Fitting a nanobody to an acidic face of acyl carrier protein

The site on this acyl carrier protein from Pseudomonadota posed a mixed chemical problem. Nonpolar side chains on its helices lay among aspartate and glutamate carboxylates, which are costly to bury without a polar partner, and a binder had to accommodate both.

Target sequence: MSERITKNEIRGRLVDMVAHALESPPQGIRCDILLSKLGVDSMAVVDMSAQLEAWLHMEIEPTIVWDYPTIDAMASYLEEQYLARASLS

Starting nanobody: QVQLVESGGRLVQTGGSLRLSCAASGDISGFYLTGWFRQAPGKEREFVAAIRVSSGNTYYADSVAGRFTISRDNAKNTVALQMNSLKPEDTAIYYCAALARKGPLGFTMYWGQGTQVTVSS

Co-folded model of the target and the binder:
């Protein structure tokens, strides 16, 4: 049993957060489309960054969407940061 | 109970400068991020800048980076936004915002009333 959070788990959590913000079913959320095109505004992104920070126990920039503007890009970045933090412990 | 009150919005010419201020009162002990959003007519409210209360780290939207500077005066519980090299596309209602921890279970976003900034060509 792995205790490590995986990229797929991060992607799934991001899908759930976006679905909640849009009041939409998670099945319709595309991970390769700009969050702005999906209708996620910057207020929602700031809230998402705080939720992710609490979940992953690491500092997450409220500006993350500007550098990583799709769920796929954000998940890849978050996994990289998570693994870097874990390798230091 | 938290109140945020903005001031400083006015009409300025392109290339000009303006300083916005936001005073916070009430139960501010849980503030995590404080900062500014803006909303232009017909557009969604968008992030402008934030400062992390614990570390003082600052974050800026790409459209304002290098032109705007956010700062916080912890003694006065104020956050300020210095806006330089203003452009007509900076025209918007600017909202002070604070993201606060509400116990271990979540976060709450508090908003000010907004202050109008108009940049004429």
């Amino acid at each position: 049993m792995s205790e490590r959070i995986t990229k797929n788990e991060i992607r799934g959590r991001l899908v759930d957060m976006v679905a909640h913000a849009l009041e939409s079913p998670p099945q319709g959320i595309r991970c390769d489309i700009l969050l702005s095109k999906l209708g996620v505004d910057s207020m929602a992104v700031v809230d998402m960054s705080a939720q992710l920070e609490a979940w992953l126990h690491m500092e997450i920039e409220p500006t993350i969407v500007w550098d990583y503007p799709t769920i796929d890009a954000m998940a890849s970045y978050l996994e990289e940061q998570y693994l870097a933090r874990a390798s230091l412990s | 109970q938290v109140q945020l009150v903005e001031s400083g919005g006015r009409l300025v010419q392109t290339g000009g400068s303006l300083r916005l201020s936001c005073a916070a009162s009430g139960d501010i002990s849980g503030f995590y991020l404080t900062g500014w959003f803006r909303q232009a007519p017909g557009k969604e409210r968008e992030f402008v800048a934030a400062i992390r209360v614990s570390s003082g780290n600052t974050y800026y939207a790409d459209s304002v980076a290098g032109r705007f500077t956010i700062s916080r005066d912890n003694a006065k519980n104020t956050v300020a936004l210095q806006m330089n090299s203003l452009k007509p596309e900076d025209t918007a209602i600017y909202y002070c915002a604070a993201l606060a921890r509400k116990g271990p279970l979540g976060f709450t976003m508090y908003w000010g009333q907004g202050t109008q900034v108009t940049v004429s060509s």

All structures and outcomes here were computed, and none rests on a binding measurement. Numbering runs sequentially along each chain rather than by an antibody scheme. Every edit was made in the nanobody, and each mutant was compared with the template, the best design up to that point.

At the start, the nanobody's framework covered target Ser42, Met43, Val46, Thr63 and Trp66. CDR2 faced the target's acidic Glu53 and the loop from Glu59 to Pro62, while CDR3 lay along the helix from Val46 to Ala54.

The first mutant, Leu105→Thr with Met109→Tyr in CDR3, gave a large predicted gain and became the template. Met109 had rested on target Val46, whereas the tyrosine lay against Met43 and Asp47 and hydrogen-bonded to Asp47. Thr105 only grazed target Ala54, and the binder's Arg101 gained a salt bridge to target Glu53. A ring tipped with a hydroxyl plausibly suited this partly acidic patch, though neither edit was tested alone.

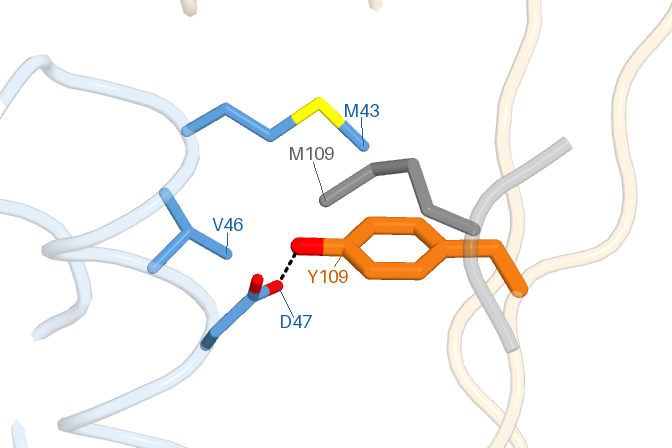
Met109→Tyr beside target Met43, Val46 and Asp47, with the old side chain gray, the new one orange and target residues blue. The close-ups each come from a single predicted structure, whose polar contacts are dashed; only those that persist from model to model count as bonds in the text.

Arg52→Pro with Tyr59→Phe in CDR2 brought a large predicted loss, and no reliable complex emerged. Arg52 had formed salt bridges with target Glu53 and Glu59 and a hydrogen bond to the Ile60 backbone, none of which proline can supply. That seemed more disruptive than removing the hydroxyl from Tyr59, whose ring had covered target Glu61 and Pro62.

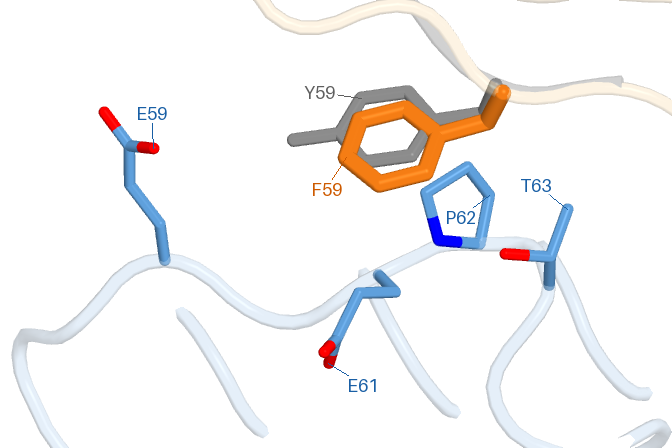
Tyr59→Phe laid onto the earlier pose, with target Glu59, Glu61, Pro62 and Thr63.

For Ser54→Ile in CDR2 with Leu99→Tyr in CDR3, the predicted loss was large. Ile54 gave up the serine's faint contact with target Glu59. Tyr99 reached further than leucine, covering target Val46, Asp47 and Ala50 and hydrogen-bonding to Asp47, but the binder's Tyr109 lost its hold on that aspartate. The tyrosines may have competed for the same partner.

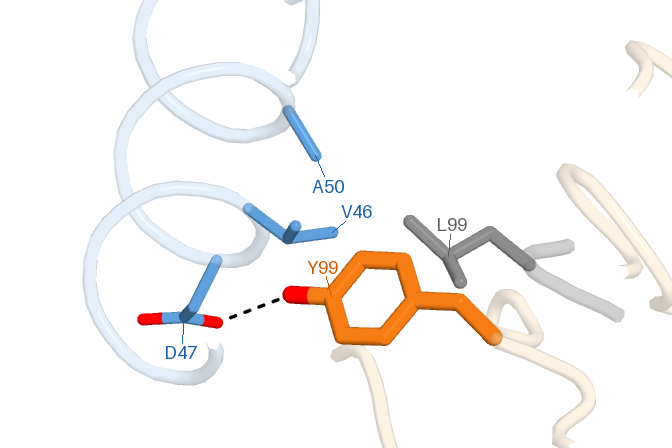
Leu99→Tyr near target Val46, Asp47 and Ala50.

Combining Tyr32→Ile in CDR1 with Phe107→Tyr and Tyr109→Val in CDR3 produced a large predicted loss and left the binding mode uncertain. Tyr32 had been marginal, but Phe107 had lain across target Asp47, Ala50 and Gln51. Valine at 109 lacked the tyrosine's reach and hydroxyl, so the hold on this helix probably suffered.

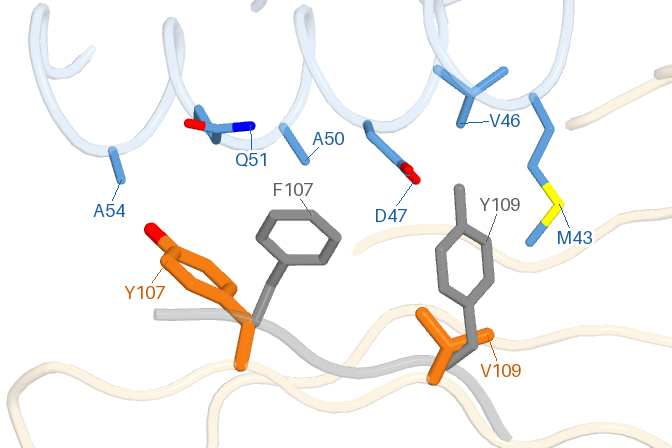
Phe107→Tyr and Tyr109→Val laid onto the earlier pose, along the target helix from Met43 to Ala54.

Tyr59→Arg with Tyr109→Met also came out as a large predicted loss, without a dependable model. The edits removed the rings that had covered target Glu61 and Pro62 on one side and Met43 and Asp47 on the other. Methionine had been tolerated in the starting design, which suggested that arginine contributed despite its complementary charge.

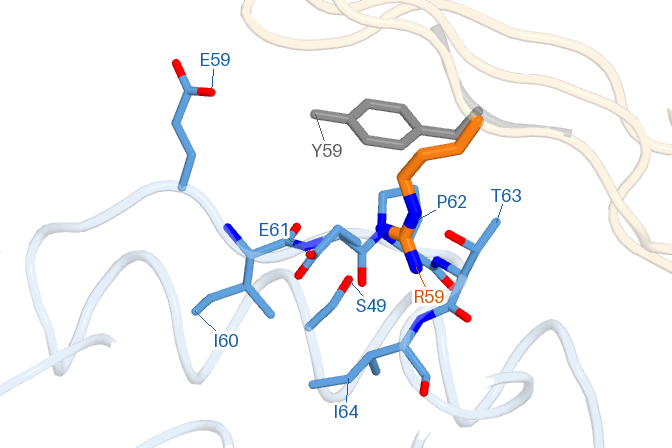
Tyr59→Arg laid onto the earlier pose, beside target Glu59, Glu61, Pro62 and Thr63.

A mutant carrying Arg52→Glu and Tyr109→Ile showed a large predicted loss and could not be placed with confidence. Glutamate would put a negative charge where arginine had bridged target Glu53 and Glu59, making repulsion a likely cause. Isoleucine also could not keep the hydrogen bond to target Asp47.

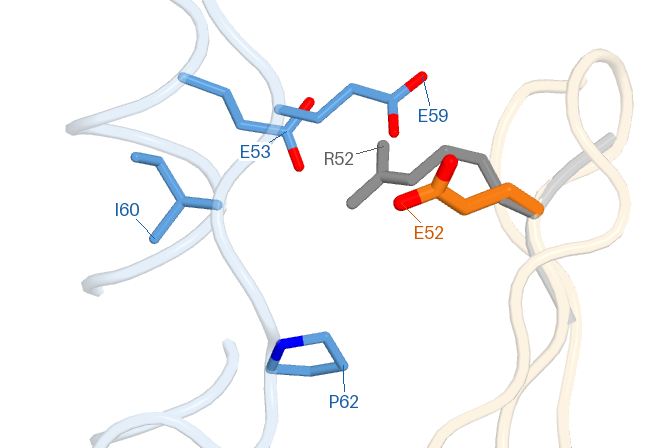
Arg52→Glu laid onto the earlier pose, with target Glu53, Glu59, Ile60 and Pro62.

Tyr32→His with Arg52→Lys yielded a predicted gain, and both edits entered the template. Lysine preserved the salt bridges to target Glu53 and Glu59 and the hydrogen bond to the Ile60 backbone, suggesting that a long cationic side chain was what mattered. His32 settled against target Ala50, which tyrosine had only brushed. The binder's Asn57 and Tyr59 gained hydrogen bonds to target Glu59, although the Arg101 salt bridge disappeared.

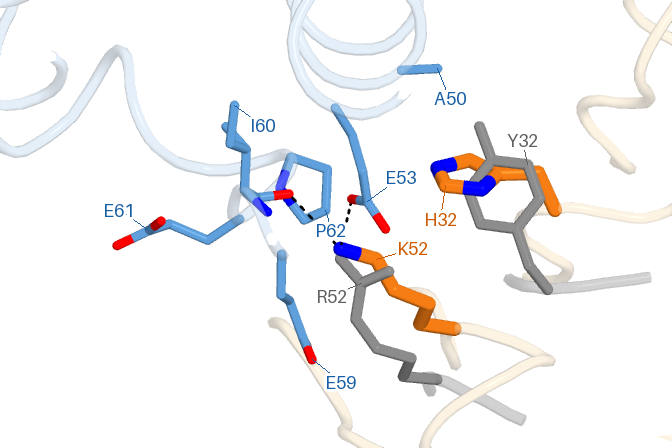
Arg52→Lys and Tyr32→His near target Ala50, Glu53, Glu59 and Ile60.

Asn57→Arg in CDR2 with Phe107→Ile led to a large predicted loss. Asparagine had hydrogen-bonded to target Glu59, but arginine scarcely reached it, so the added charge found no steady partner. Ile107 kept target Ala50 and Gln51 but lost Ala54, which the phenyl ring had also covered. Either change could have been costly.

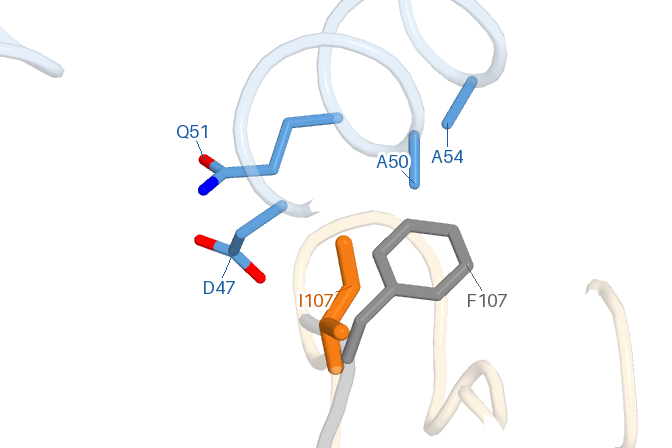
Phe107→Ile against target Asp47, Ala50, Gln51 and Ala54.

Phe31→Ile in CDR1, together with Thr105→Leu and Gly106→Thr in CDR3, made a predicted gain, and this mutant became the template. The restored Leu105 lay against target Ala54 and Trp55, where threonine had by then no stable contact. Positions 31 and 106 stayed off the target. Nonpolar burial by leucine was a plausible reason, but it had made no such contact in the starting design, so the other edits may have helped position the loop.

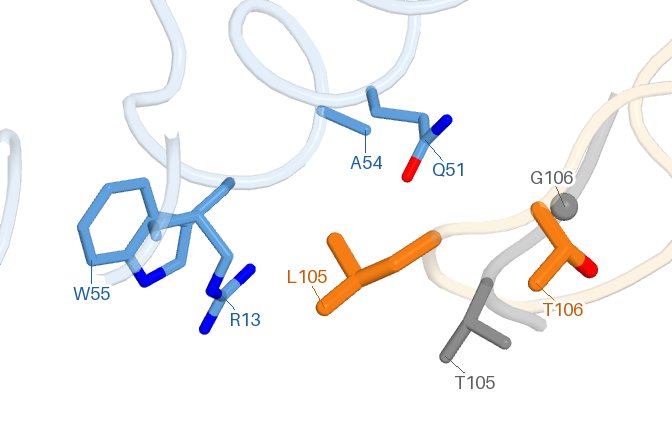
Thr105→Leu and Gly106→Thr near target Arg13, Gln51, Ala54 and Trp55.

With Lys52→Glu, Ser55→Asn and Leu99→Pro, there was a large predicted loss and no trustworthy complex. The charge facing target Glu53 and Glu59 was again reversed. Ser55 had only skimmed that Glu59, while proline replaced the leucine on target Val46 and may have distorted the base of CDR3.

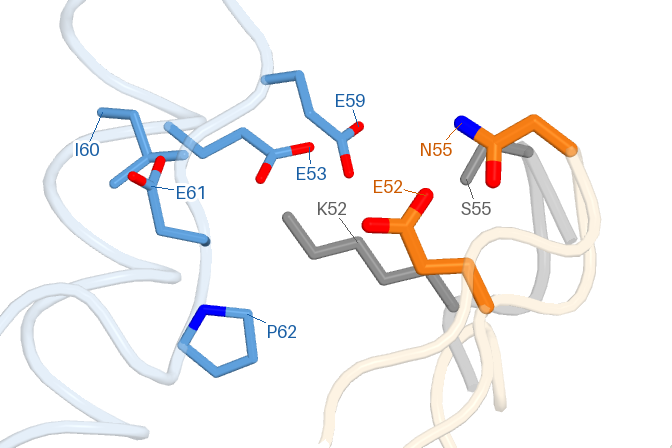
Lys52→Glu and Ser55→Asn laid onto the earlier pose, near target Glu53, Glu59 and Ile60.

Phe107→Gly with Tyr109→Trp registered a predicted loss. In this template, Tyr109 lay on target Met43 and hydrogen-bonded to its backbone. Tryptophan spread over Met43, Val46 and Asp47 and hydrogen-bonded to Asp47. Gly107 made a backbone hydrogen bond to the same aspartate but left target Ala50, Gln51 and Ala54 without their phenyl cover. The larger ring at 109 apparently did not compensate.

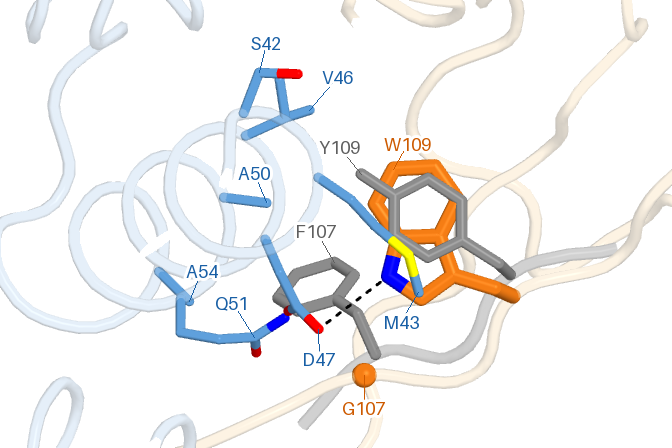
Tyr109→Trp and Phe107→Gly along the target helix from Ser42 to Ala54.

A mutant with Lys52→Tyr and Pro104→Val incurred a large predicted loss, its placement unresolved. Tyrosine can donate a hydrogen bond but cannot form lysine's salt bridges to target Glu53 and Glu59. Pro104 had hardly met target Ala54, although replacing it could have loosened CDR3.

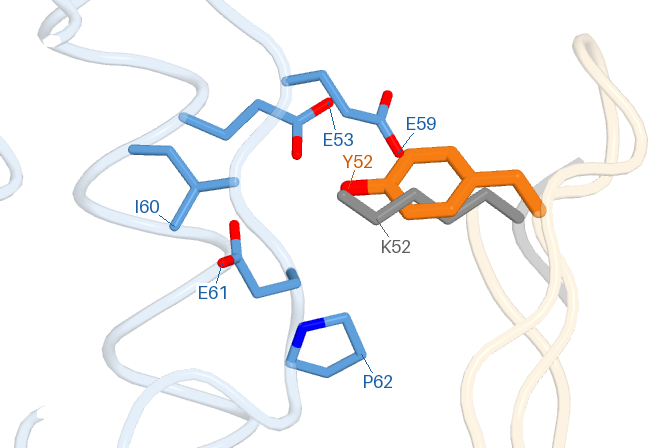
Lys52→Tyr laid onto the earlier pose, with target Glu53, Glu59, Ile60 and Pro62.

Tyr59→Thr with Tyr109→Ile resulted in a large predicted loss. Thr59 traded the hydrogen bond to target Glu59 for one to Glu61 and sat against Pro62 and Thr63. Ile109 still touched target Met43 but could not hydrogen-bond to its backbone as tyrosine had. The shorter, branched side chains seemed poor substitutes for rings with a distant hydroxyl.

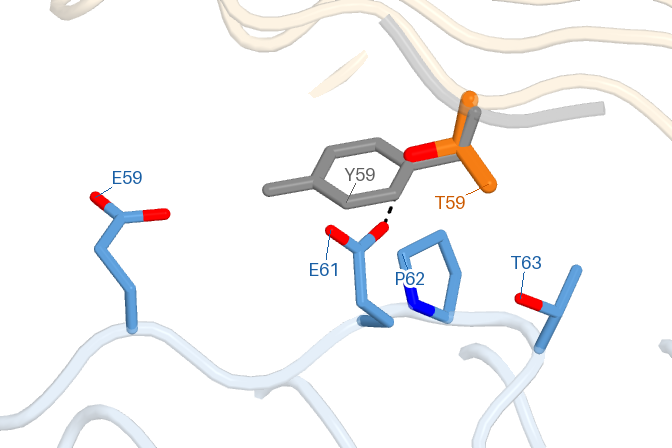
Tyr59→Thr beside target Glu59, Glu61, Pro62 and Thr63.

Leu99→Ile with Arg101→His, both in CDR3, gave a large predicted loss and no convincing arrangement. Leu99 had rested on target Val46, and Arg101 had only grazed Ala54. These modest contacts did not explain the result; altered loop shape or less positive charge near an acidic target were possibilities.

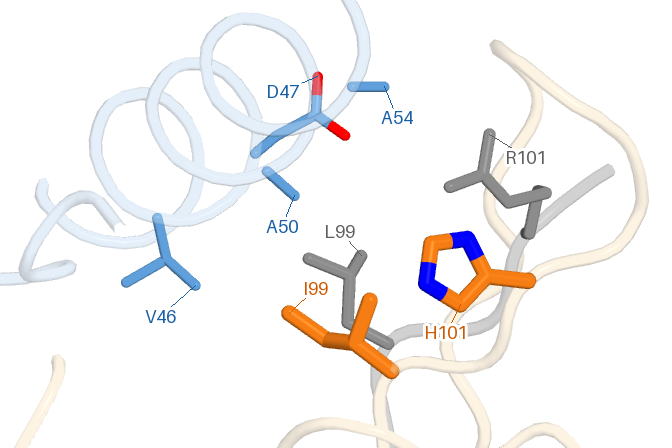
Leu99→Ile and Arg101→His near target Val46, Asp47, Ala50 and Ala54.

The predicted loss for Leu33→Trp in CDR1 with Leu99→Val and Leu105→Gln was large, and the modelled complex was unreliable. Leu33 and Leu99 had shared target Val46, so tryptophan may have crowded it while valine fell short. Glutamine also brought a polar amide to the position that had covered target Ala54 and Trp55.

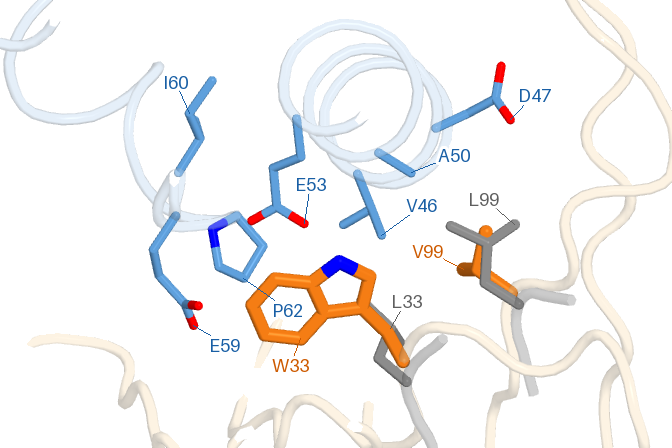
Leu33→Trp and Leu99→Val with target Val46, Asp47, Ala50 and Pro62.

Asn57→His with Arg101→Ile produced a large predicted loss, with no settled binding mode. Histidine may have been unable to reproduce the asparagine's hydrogen bond to target Glu59. Isoleucine removed a positive charge, though Arg101's slight contact with target Ala54 explained little.

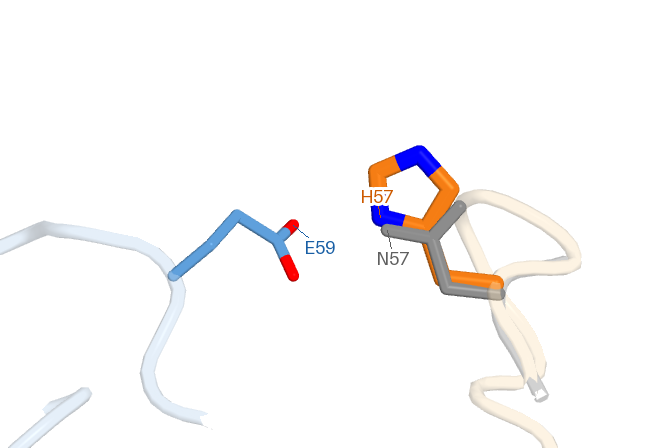
Asn57→His beside target Glu59.

Tyr59→Asp with Arg101→Val showed a large predicted loss and no credible complex. Aspartate replaced the ring on target Glu61 and Pro62 with a carboxylate close to Glu59 and Glu61. With the arginine gone too, the binder became more negative, which probably disfavored this acidic site.

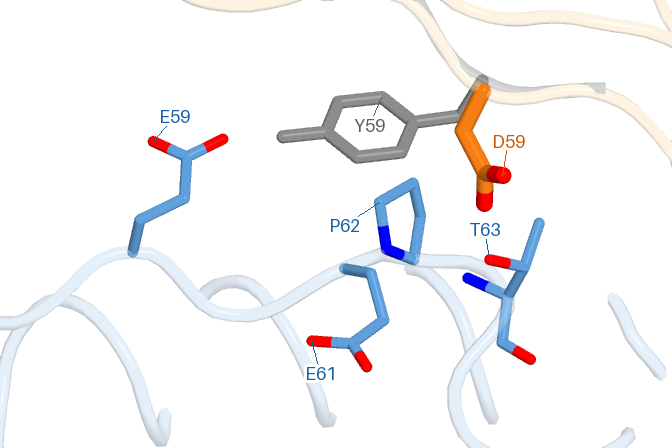
Tyr59→Asp laid onto the earlier pose, with target Glu59, Glu61, Pro62 and Thr63.

The best design overall carried Phe31→Ile, Tyr32→His, Arg52→Lys, Gly106→Thr and Met109→Tyr, with position 105 back at leucine. It represented a large predicted gain over the start, and its interface was modelled with confidence.

Final nanobody: QVQLVESGGRLVQTGGSLRLSCAASGDISGIHLTGWFRQAPGKEREFVAAIKVSSGNTYYADSVAGRFTISRDNAKNTVALQMNSLKPEDTAIYYCAALARKGPLTFTYYWGQGTQVTVSS

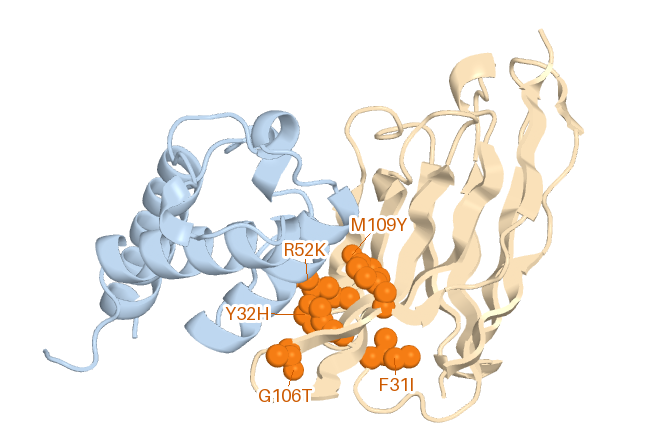
The final complex, with the target pale blue, the binder pale orange and side chains that differ from the start as orange spheres.

The predictions favored a binder that answered the target's acidic patch with lysine or arginine at 52, reaching Glu53, Glu59 and the Ile60 backbone. Beside it, they favored the binder's Asn57 and Tyr59 as hydrogen-bond partners for target Glu59, with the tyrosine ring over Glu61 and Pro62.

Along the target helix, they favored tyrosine at 109 on Met43, leucines at 33 and 99 on Val46, histidine at 32 on Ala50 and Glu53, phenylalanine at 107 across Ala50, Gln51 and Ala54, and leucine at 105 on Ala54 and Trp55. The unedited framework residues Phe37, Arg45, Phe47 and Trp111 together covered target Met43, Val46, Thr63 and Trp66.

Because edits always came in groups, these preferences remained inferences. The predictions argued against acidic side chains at binder positions 52 and 59, neutral ones at 52, shrinking the rings at 59, 107 and 109, and replacing Leu99 or Arg101. Added positive charge was no general remedy either, since mutants with arginine at 57 or 59 were both predicted losses.